Mutating a nanobody against a DUF4911 domain-containing protein

The surface covered by the nanobody combined an exposed β-strand and its neighbours, one face of a helix, and a loop bearing a lysine. It belonged to a DUF4911 domain-containing protein from Desulfobulbaceae.

Target sequence: MVHDDLCEFCFRIRPERISLFRFILEGYDGLATLSTLDARKGYVKTLVPKSRVGEFLPLMASISALLKK

Starting nanobody: QVQLQESGGGSVQAGGSLTLSCAASGYKDRSYYSGWFRQAPGKENEGVAAIDVSDGSTTYADSVKGRFTISRDNAKDTVYLRMNSLKPEDTAIYYCASVYQDEEEPVNDLYWGQGTQVTVSS

Co-folded model of the target and the binder:
Amino acid sequence: MVHDDLCEFCFRIRPERISLFRFILEGYDGLATLSTLDARKGYVKTLVPKSRVGEFLPLMASISALLKK
Amino acid sequence: QVQLQESGGGSVQAGGSLTLSCAASGYKDRSYYSGWFRQAPGKENEGVAAIDVSDGSTTYADSVKGRFTISRDNAKDTVYLRMNSLKPEDTAIYYCASVYQDEEEPVNDLYWGQGTQVTVSS
């Protein structure tokens, strides 16, 4: 694999939506790896290949309300 | 709280040019990432261009490479999309999006605007 730098984006979402967020991201092969930083507060970290940030941001815009409410 | 406002959309003939602007208002530190995405009728959102504010590196969708240029004015926190050699297939609502570091929490905040229409007639 050609090296592709990873960008880090951290979000606060509803704790009960973390599994939903992971499930959505897994549907986009290789788009993002999700880690939980603080399950109680709903802090999560996503690592996104720099070349795919343009794809990632519009996805986040489309699902943001689902994850935060 | 940040609000993003797109401007510069309109109707042009194929082969024409437009420059879109995305101005941020509200008190925030400088954004970390900014980008443009678009949605044509009946289609999914498509990422168009993005810029990493820290090093100025840019990425583009294959469909716009060589025709579109993203740039940013750091002093004004304004992002531009210069669109040349426009095609009817570029017709869409264009949205800007920006990522900021939250002032109180160790997380990022993602904002996007209401969009600006670009229509390219053949």

Residues were numbered sequentially along each chain, not by an antibody scheme. In the starting model, CDR3 ran along the target strand around C10, CDR1 lay against F9, CDR2 surrounded K50, and the binder's framework residues F37 and W112 rested on the helix. All structures and changes in binding came from computation, not from experiment. Each trial mutated the best design so far, the incumbent, and was compared with it.

Trial 1, Y33E, left predicted affinity about the same. In CDR1, the tyrosine had packed against target C7, F9 and V53. Glutamate kept the latter two, while binder V99 lost contact with target L57. The aromatic ring thus seemed dispensable, and the starting design remained the incumbent.

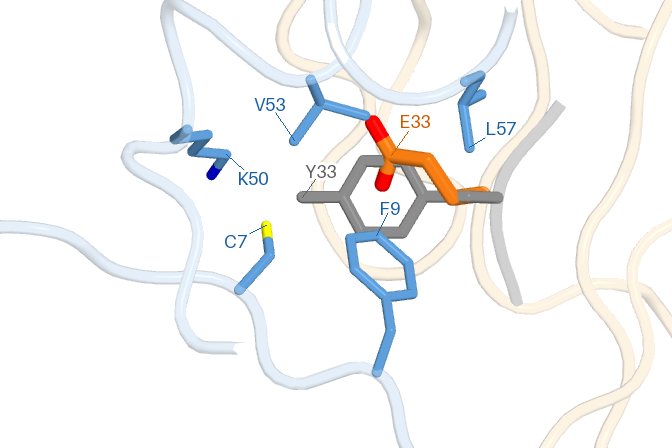
Y33E near target C7, F9 and V53, with the old side chain gray, the new one orange and target residues blue. Dashes in these pictures mark polar contacts in a single prediction; a bond that most other predictions lack is treated as absent in the text.

In trial 2, Y33F+T59K+E105G was strongly disfavored by the calculation. The complex could not be modelled reliably, so the new contacts were unknown. Glycine removed the CDR3 side chain that had paired with target R12 and hydrogen-bonded to Y43, and the new CDR2 lysine may have been repelled by target K50.

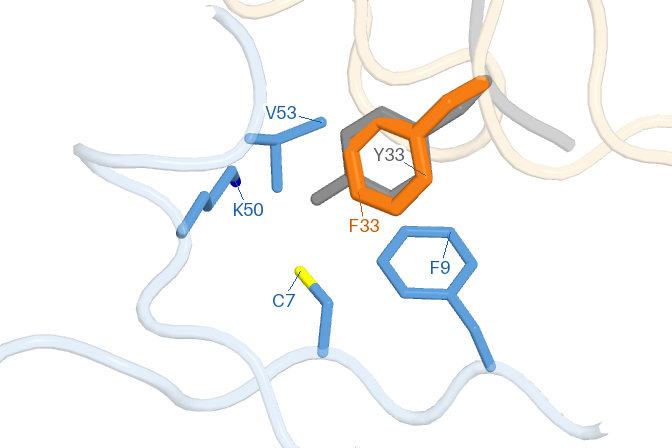
Y33F beside target C7, F9, K50 and V53.

Trial 3 introduced N108D, and predicted affinity rose. Both residues at this CDR3 position hydrogen-bonded to the backbone of target C10, through main chain and side chain alike. The mutation added a negative charge with little change in shape, but the unchanged contacts did not explain the gain. D108 was carried forward.

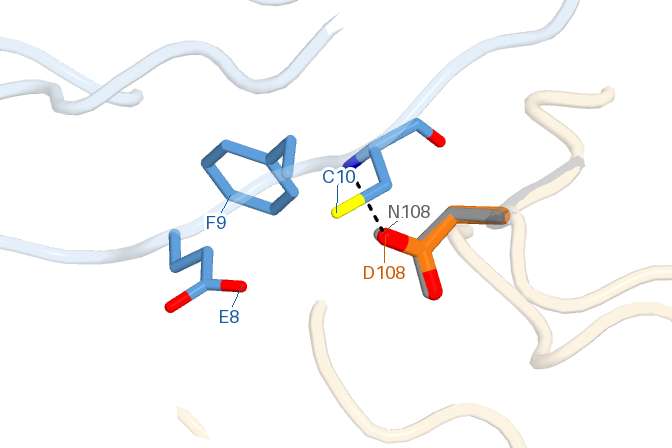
N108D beside target E8, F9 and C10.

The variant in trial 4, Y32W+S57D+L110Y, was predicted to bind much worse. Yet binder W32 packed against target F9, D57 exchanged a hydrogen bond to target K50 for a salt bridge, and Y110 reached beyond target M60 to L57 and A61. These added contacts did not account for the loss, although the larger rings may have been hard to accommodate.

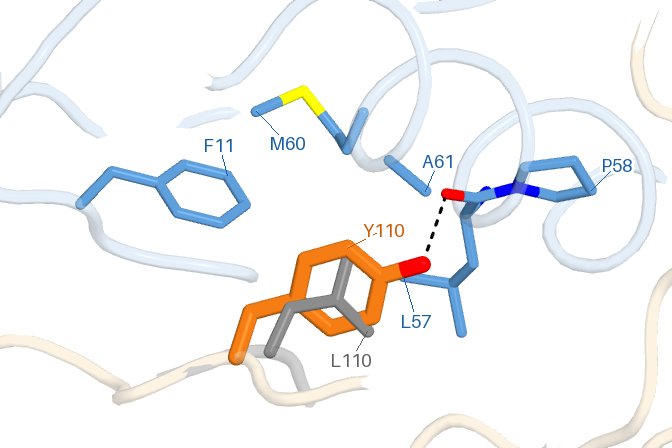
L110Y with target L57, M60 and A61.

With Y33I+S57T+V107F+D108T in trial 5, predicted affinity decreased. Binder I33 and F107 covered much the same surface as their predecessors, and T108 kept the bonds to target C10. However, T57 lacked the serine's hydrogen bond to target K50, and binder E105 lost its hold on target Y43. These polar losses, or the removal of D108, could have outweighed new contacts elsewhere.

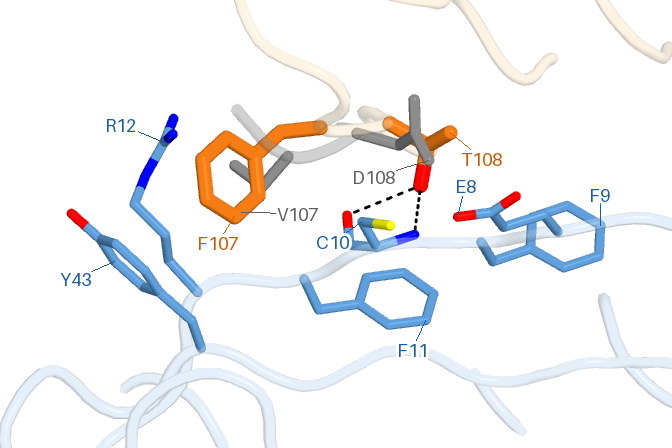
V107F and D108T along target F9, C10, F11, R12 and Y43.

Trial 6 combined Y32H+T59P+V99T+L110F, and predicted affinity fell sharply. No dependable binding arrangement emerged. Threonine put a hydroxyl where valine had met the hydrophobic target residues F9 and L57, phenylalanine added bulk near target M60, and proline may have distorted the CDR2 backbone. None could be singled out.

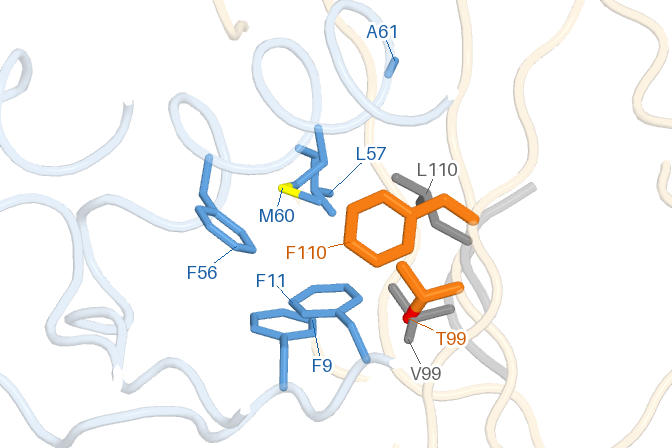
L110F and V99T near target F9, L57 and M60.

In trial 7, Y32R+V99I+D108N was predicted to bind better. Whereas binder Y32 had only grazed target E8, arginine hydrogen-bonded to its backbone and lay against F9. Isoleucine offered a slightly larger hydrophobic group to target F9 and L57, and N108 kept the bonds to target C10, although binder E105 lost target Y43. Since aspartate had been preferred at 108, the gain probably came from position 32, 99 or both. This variant became the incumbent.

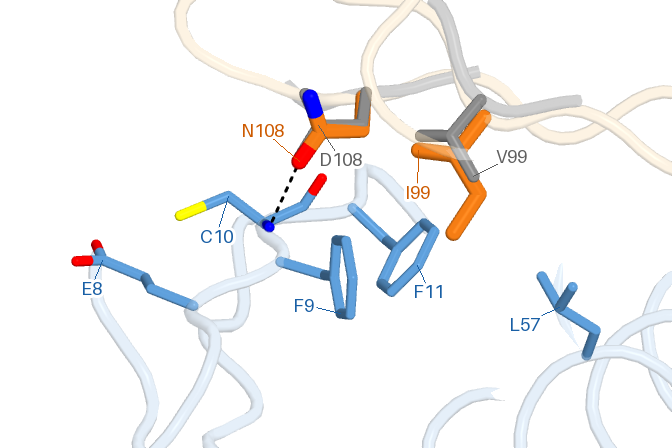
D108N and V99I with target F9, C10 and L57.

Trial 8, K28I+R30S+R32Y+I99V, was expected to give a weaker binder. Positions 28 and 30 made no lasting contact with the target before or after, Y32 and V99 kept the partners of the residues they replaced, and binder E105 regained target Y43. The contacts offered little explanation, though undoing two mutations from trial 7 plausibly contributed.

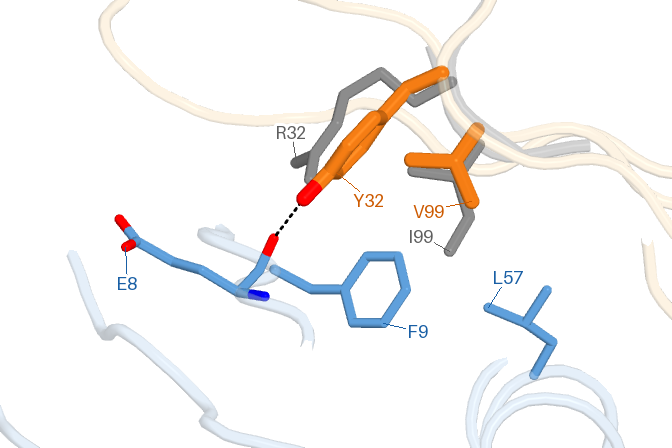
R32Y and I99V beside target E8, F9 and L57.

The calculation strongly disfavored D29S+R32Y+N108Y in trial 9. Binder Y108 lay against target F9 and C10 and preserved the main-chain pairing, but lost the side-chain hydrogen bond to C10. Y32 lacked the arginine's bond to the backbone of target E8, and position 29 stayed out of the interface. Extra packing seemed a poor substitute for hydrogen bonds along this strand.

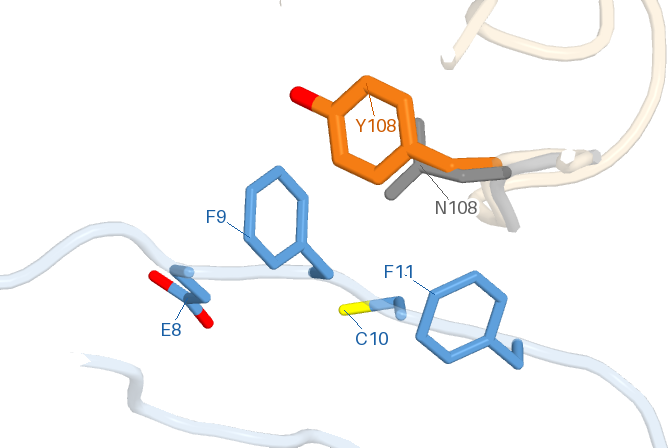
N108Y against target E8, F9, C10 and F11.

Trial 10 brought in Y33W+Q101R+V107I+N108D, and predicted affinity increased. The broader ring of binder W33 reached target K50 as well as C7, F9 and V53. In CDR3, R101 formed a salt bridge with target E8, where glutamine had made no stable contact. I107 kept the valine's partners, target C10, F11, R12 and Y43, and D108 added contact with target F9.

Binder E105 meanwhile gave up its salt bridge to target R12 and recovered its hydrogen bond to Y43, which binder P106 no longer packed against. Only N108D had been tested alone, so the credit could not be divided. All four mutations passed into the incumbent.

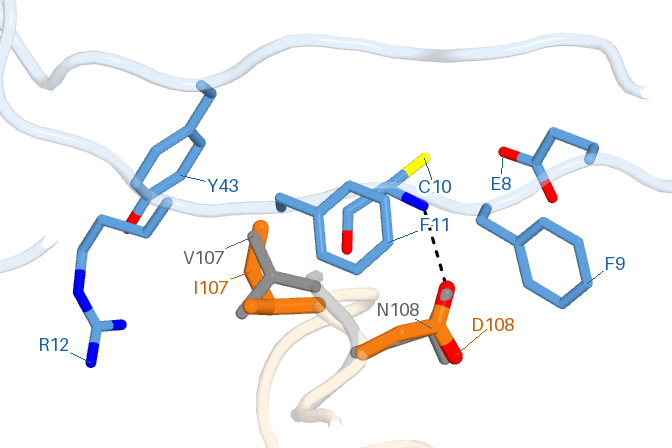
V107I and N108D along target F9, C10, F11, R12 and Y43.

In trial 11, K28T+D52N+P106G+I107V made little difference to predicted affinity and was not retained. Binder N52 still lay against target K50 without the salt bridge, and V107 kept only target F11 and Y43. Positions 28 and 106 had little or no contact either way. The lost charge may have been tolerated because binder D55 also paired with that lysine.

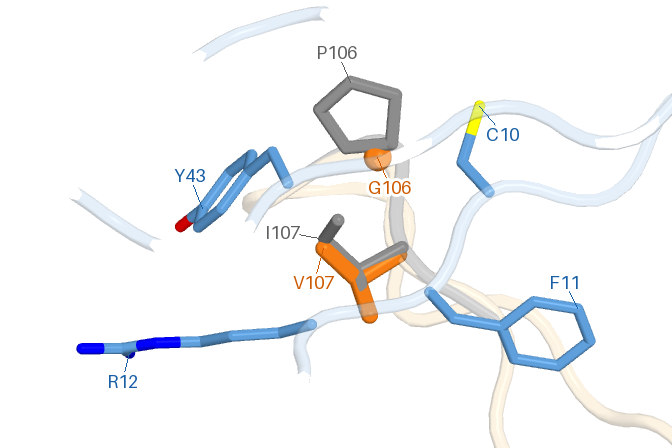
I107V and P106G near target C10, F11, R12 and Y43.

D52L+E105L+P106Y, in trial 12, was predicted to bind far worse. Binder L52 left target K50 for C7, and binder W33 and S57 also lost the lysine. L105 could not hydrogen-bond to target Y43, while position 106 still only brushed target C10. Set beside the tolerated asparagine, this suggested that position 52 needed polarity more than charge, although the leucine was not tested alone.

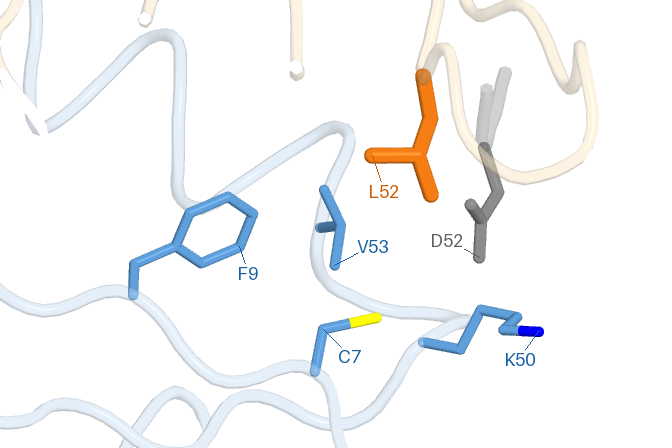
D52L among target C7, F9, K50 and V53.

Trial 13, R32V, was neither favored nor disfavored by the calculation. Valine lost the hydrogen bond to the backbone of target E8 and scarcely reached F9, against which binder D108 also ceased to pack. Binder R101 picked up a bond to the same backbone, which may have compensated. The incumbent kept R32.

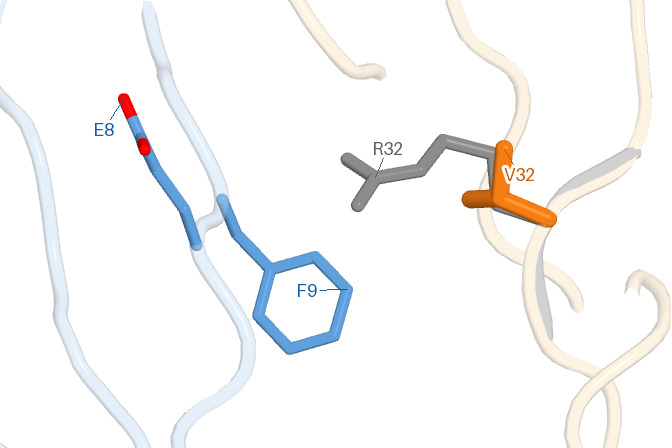
R32V beside target E8 and F9.

Predicted affinity was essentially unchanged by W33I in trial 14. Isoleucine gave up target C7 and K50, retained F9 and V53, and gained L57. As in trial 1, a smaller side chain seemed sufficient when it still covered F9 and V53. W33 stayed in the incumbent.

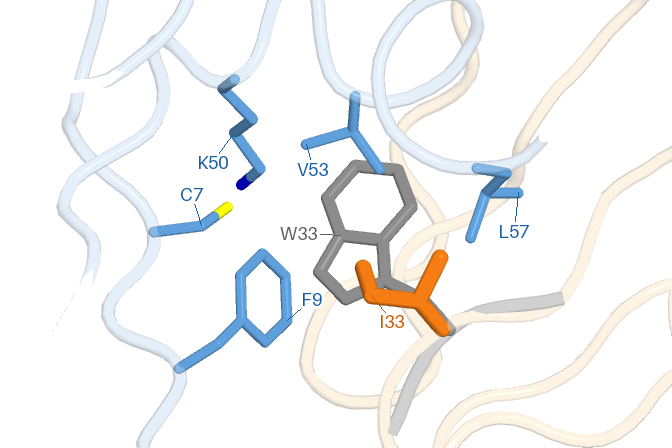
W33I with target C7, F9, K50, V53 and L57.

Trial 15 tested I99F+I107M+L110D, which was expected to be a much weaker binder. It could not be placed on the target with confidence. All three original side chains had made nonpolar contacts. Aspartate would be costly to bury against target M60 and A61, and phenylalanine may have crowded target F9 and L57.

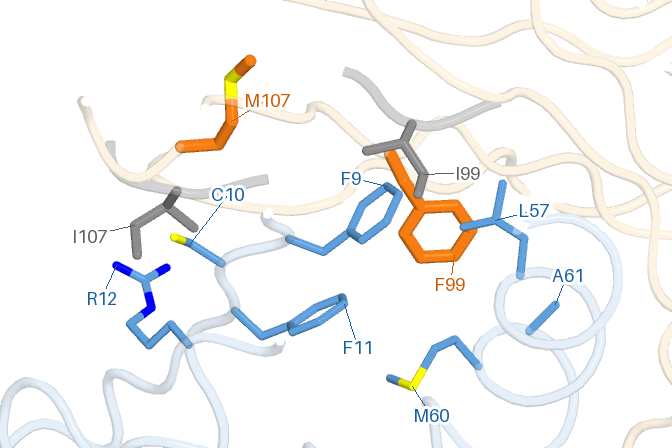
I107M and I99F near target F9, C10, F11, R12 and L57.

In trial 16, D108L caused a large fall in predicted affinity. No reliable complex was obtained, but leucine could not have supplied the aspartate's side-chain hydrogen bond to the backbone of target C10. That bond was probably only part of the requirement, since threonine had kept it in a disfavored combination.

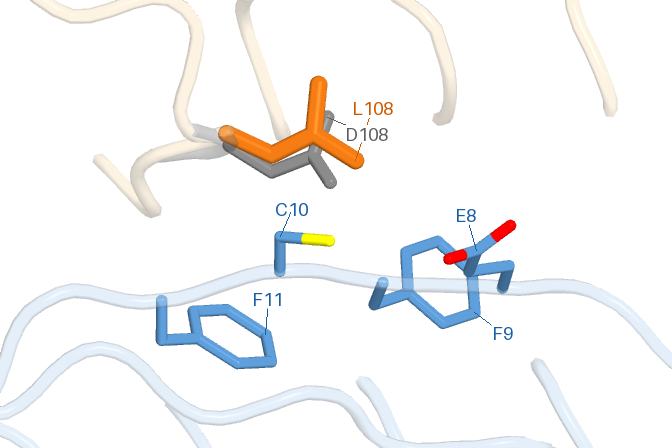
D108L beside target E8, F9, C10 and F11.

The best design overall was that of trial 10. It differed from the start by Y32R+Y33W+V99I+Q101R+V107I+N108D and was predicted to bind far better, with a confidently modelled interface.

Final nanobody: QVQLQESGGGSVQAGGSLTLSCAASGYKDRSRWSGWFRQAPGKENEGVAAIDVSDGSTTYADSVKGRFTISRDNAKDTVYLRMNSLKPEDTAIYYCASIYRDEEEPIDDLYWGQGTQVTVSS

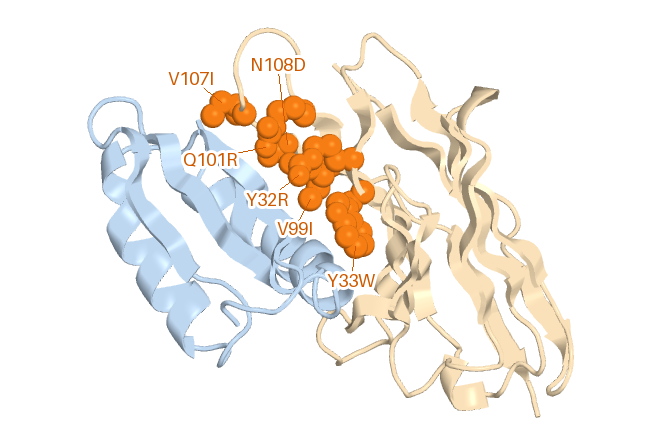
The whole final complex, with the target pale blue, the binder pale orange and the side chains that differ from the start as orange spheres.

Taken together, the predictions favored a binder whose CDR3 paired with the target backbone at C10 through a short polar residue at 108. Aspartate was preferred to asparagine there, the only gain traced to a single mutation. Around it, the favored designs placed branched aliphatic side chains at 99, against target F9 and L57, at 107, against target F11 and Y43, and at 110, against target M60. The framework aromatics F37 and W112 covered the helix but were never varied.

The favored designs also surrounded target K50 with the binder's polar D52, D55 and S57, and the best of them met target E8 with R32 and R101 and target K68 with D109. Binder positions 32 and 33 tolerated smaller residues. The calculations argued most directly against leucine at 108. Less certainly, because the mutations came in groups, they argued against aromatic rings at 99, 107, 108 or 110, polar groups at 99 or 110, and a hydrophobic residue at 52.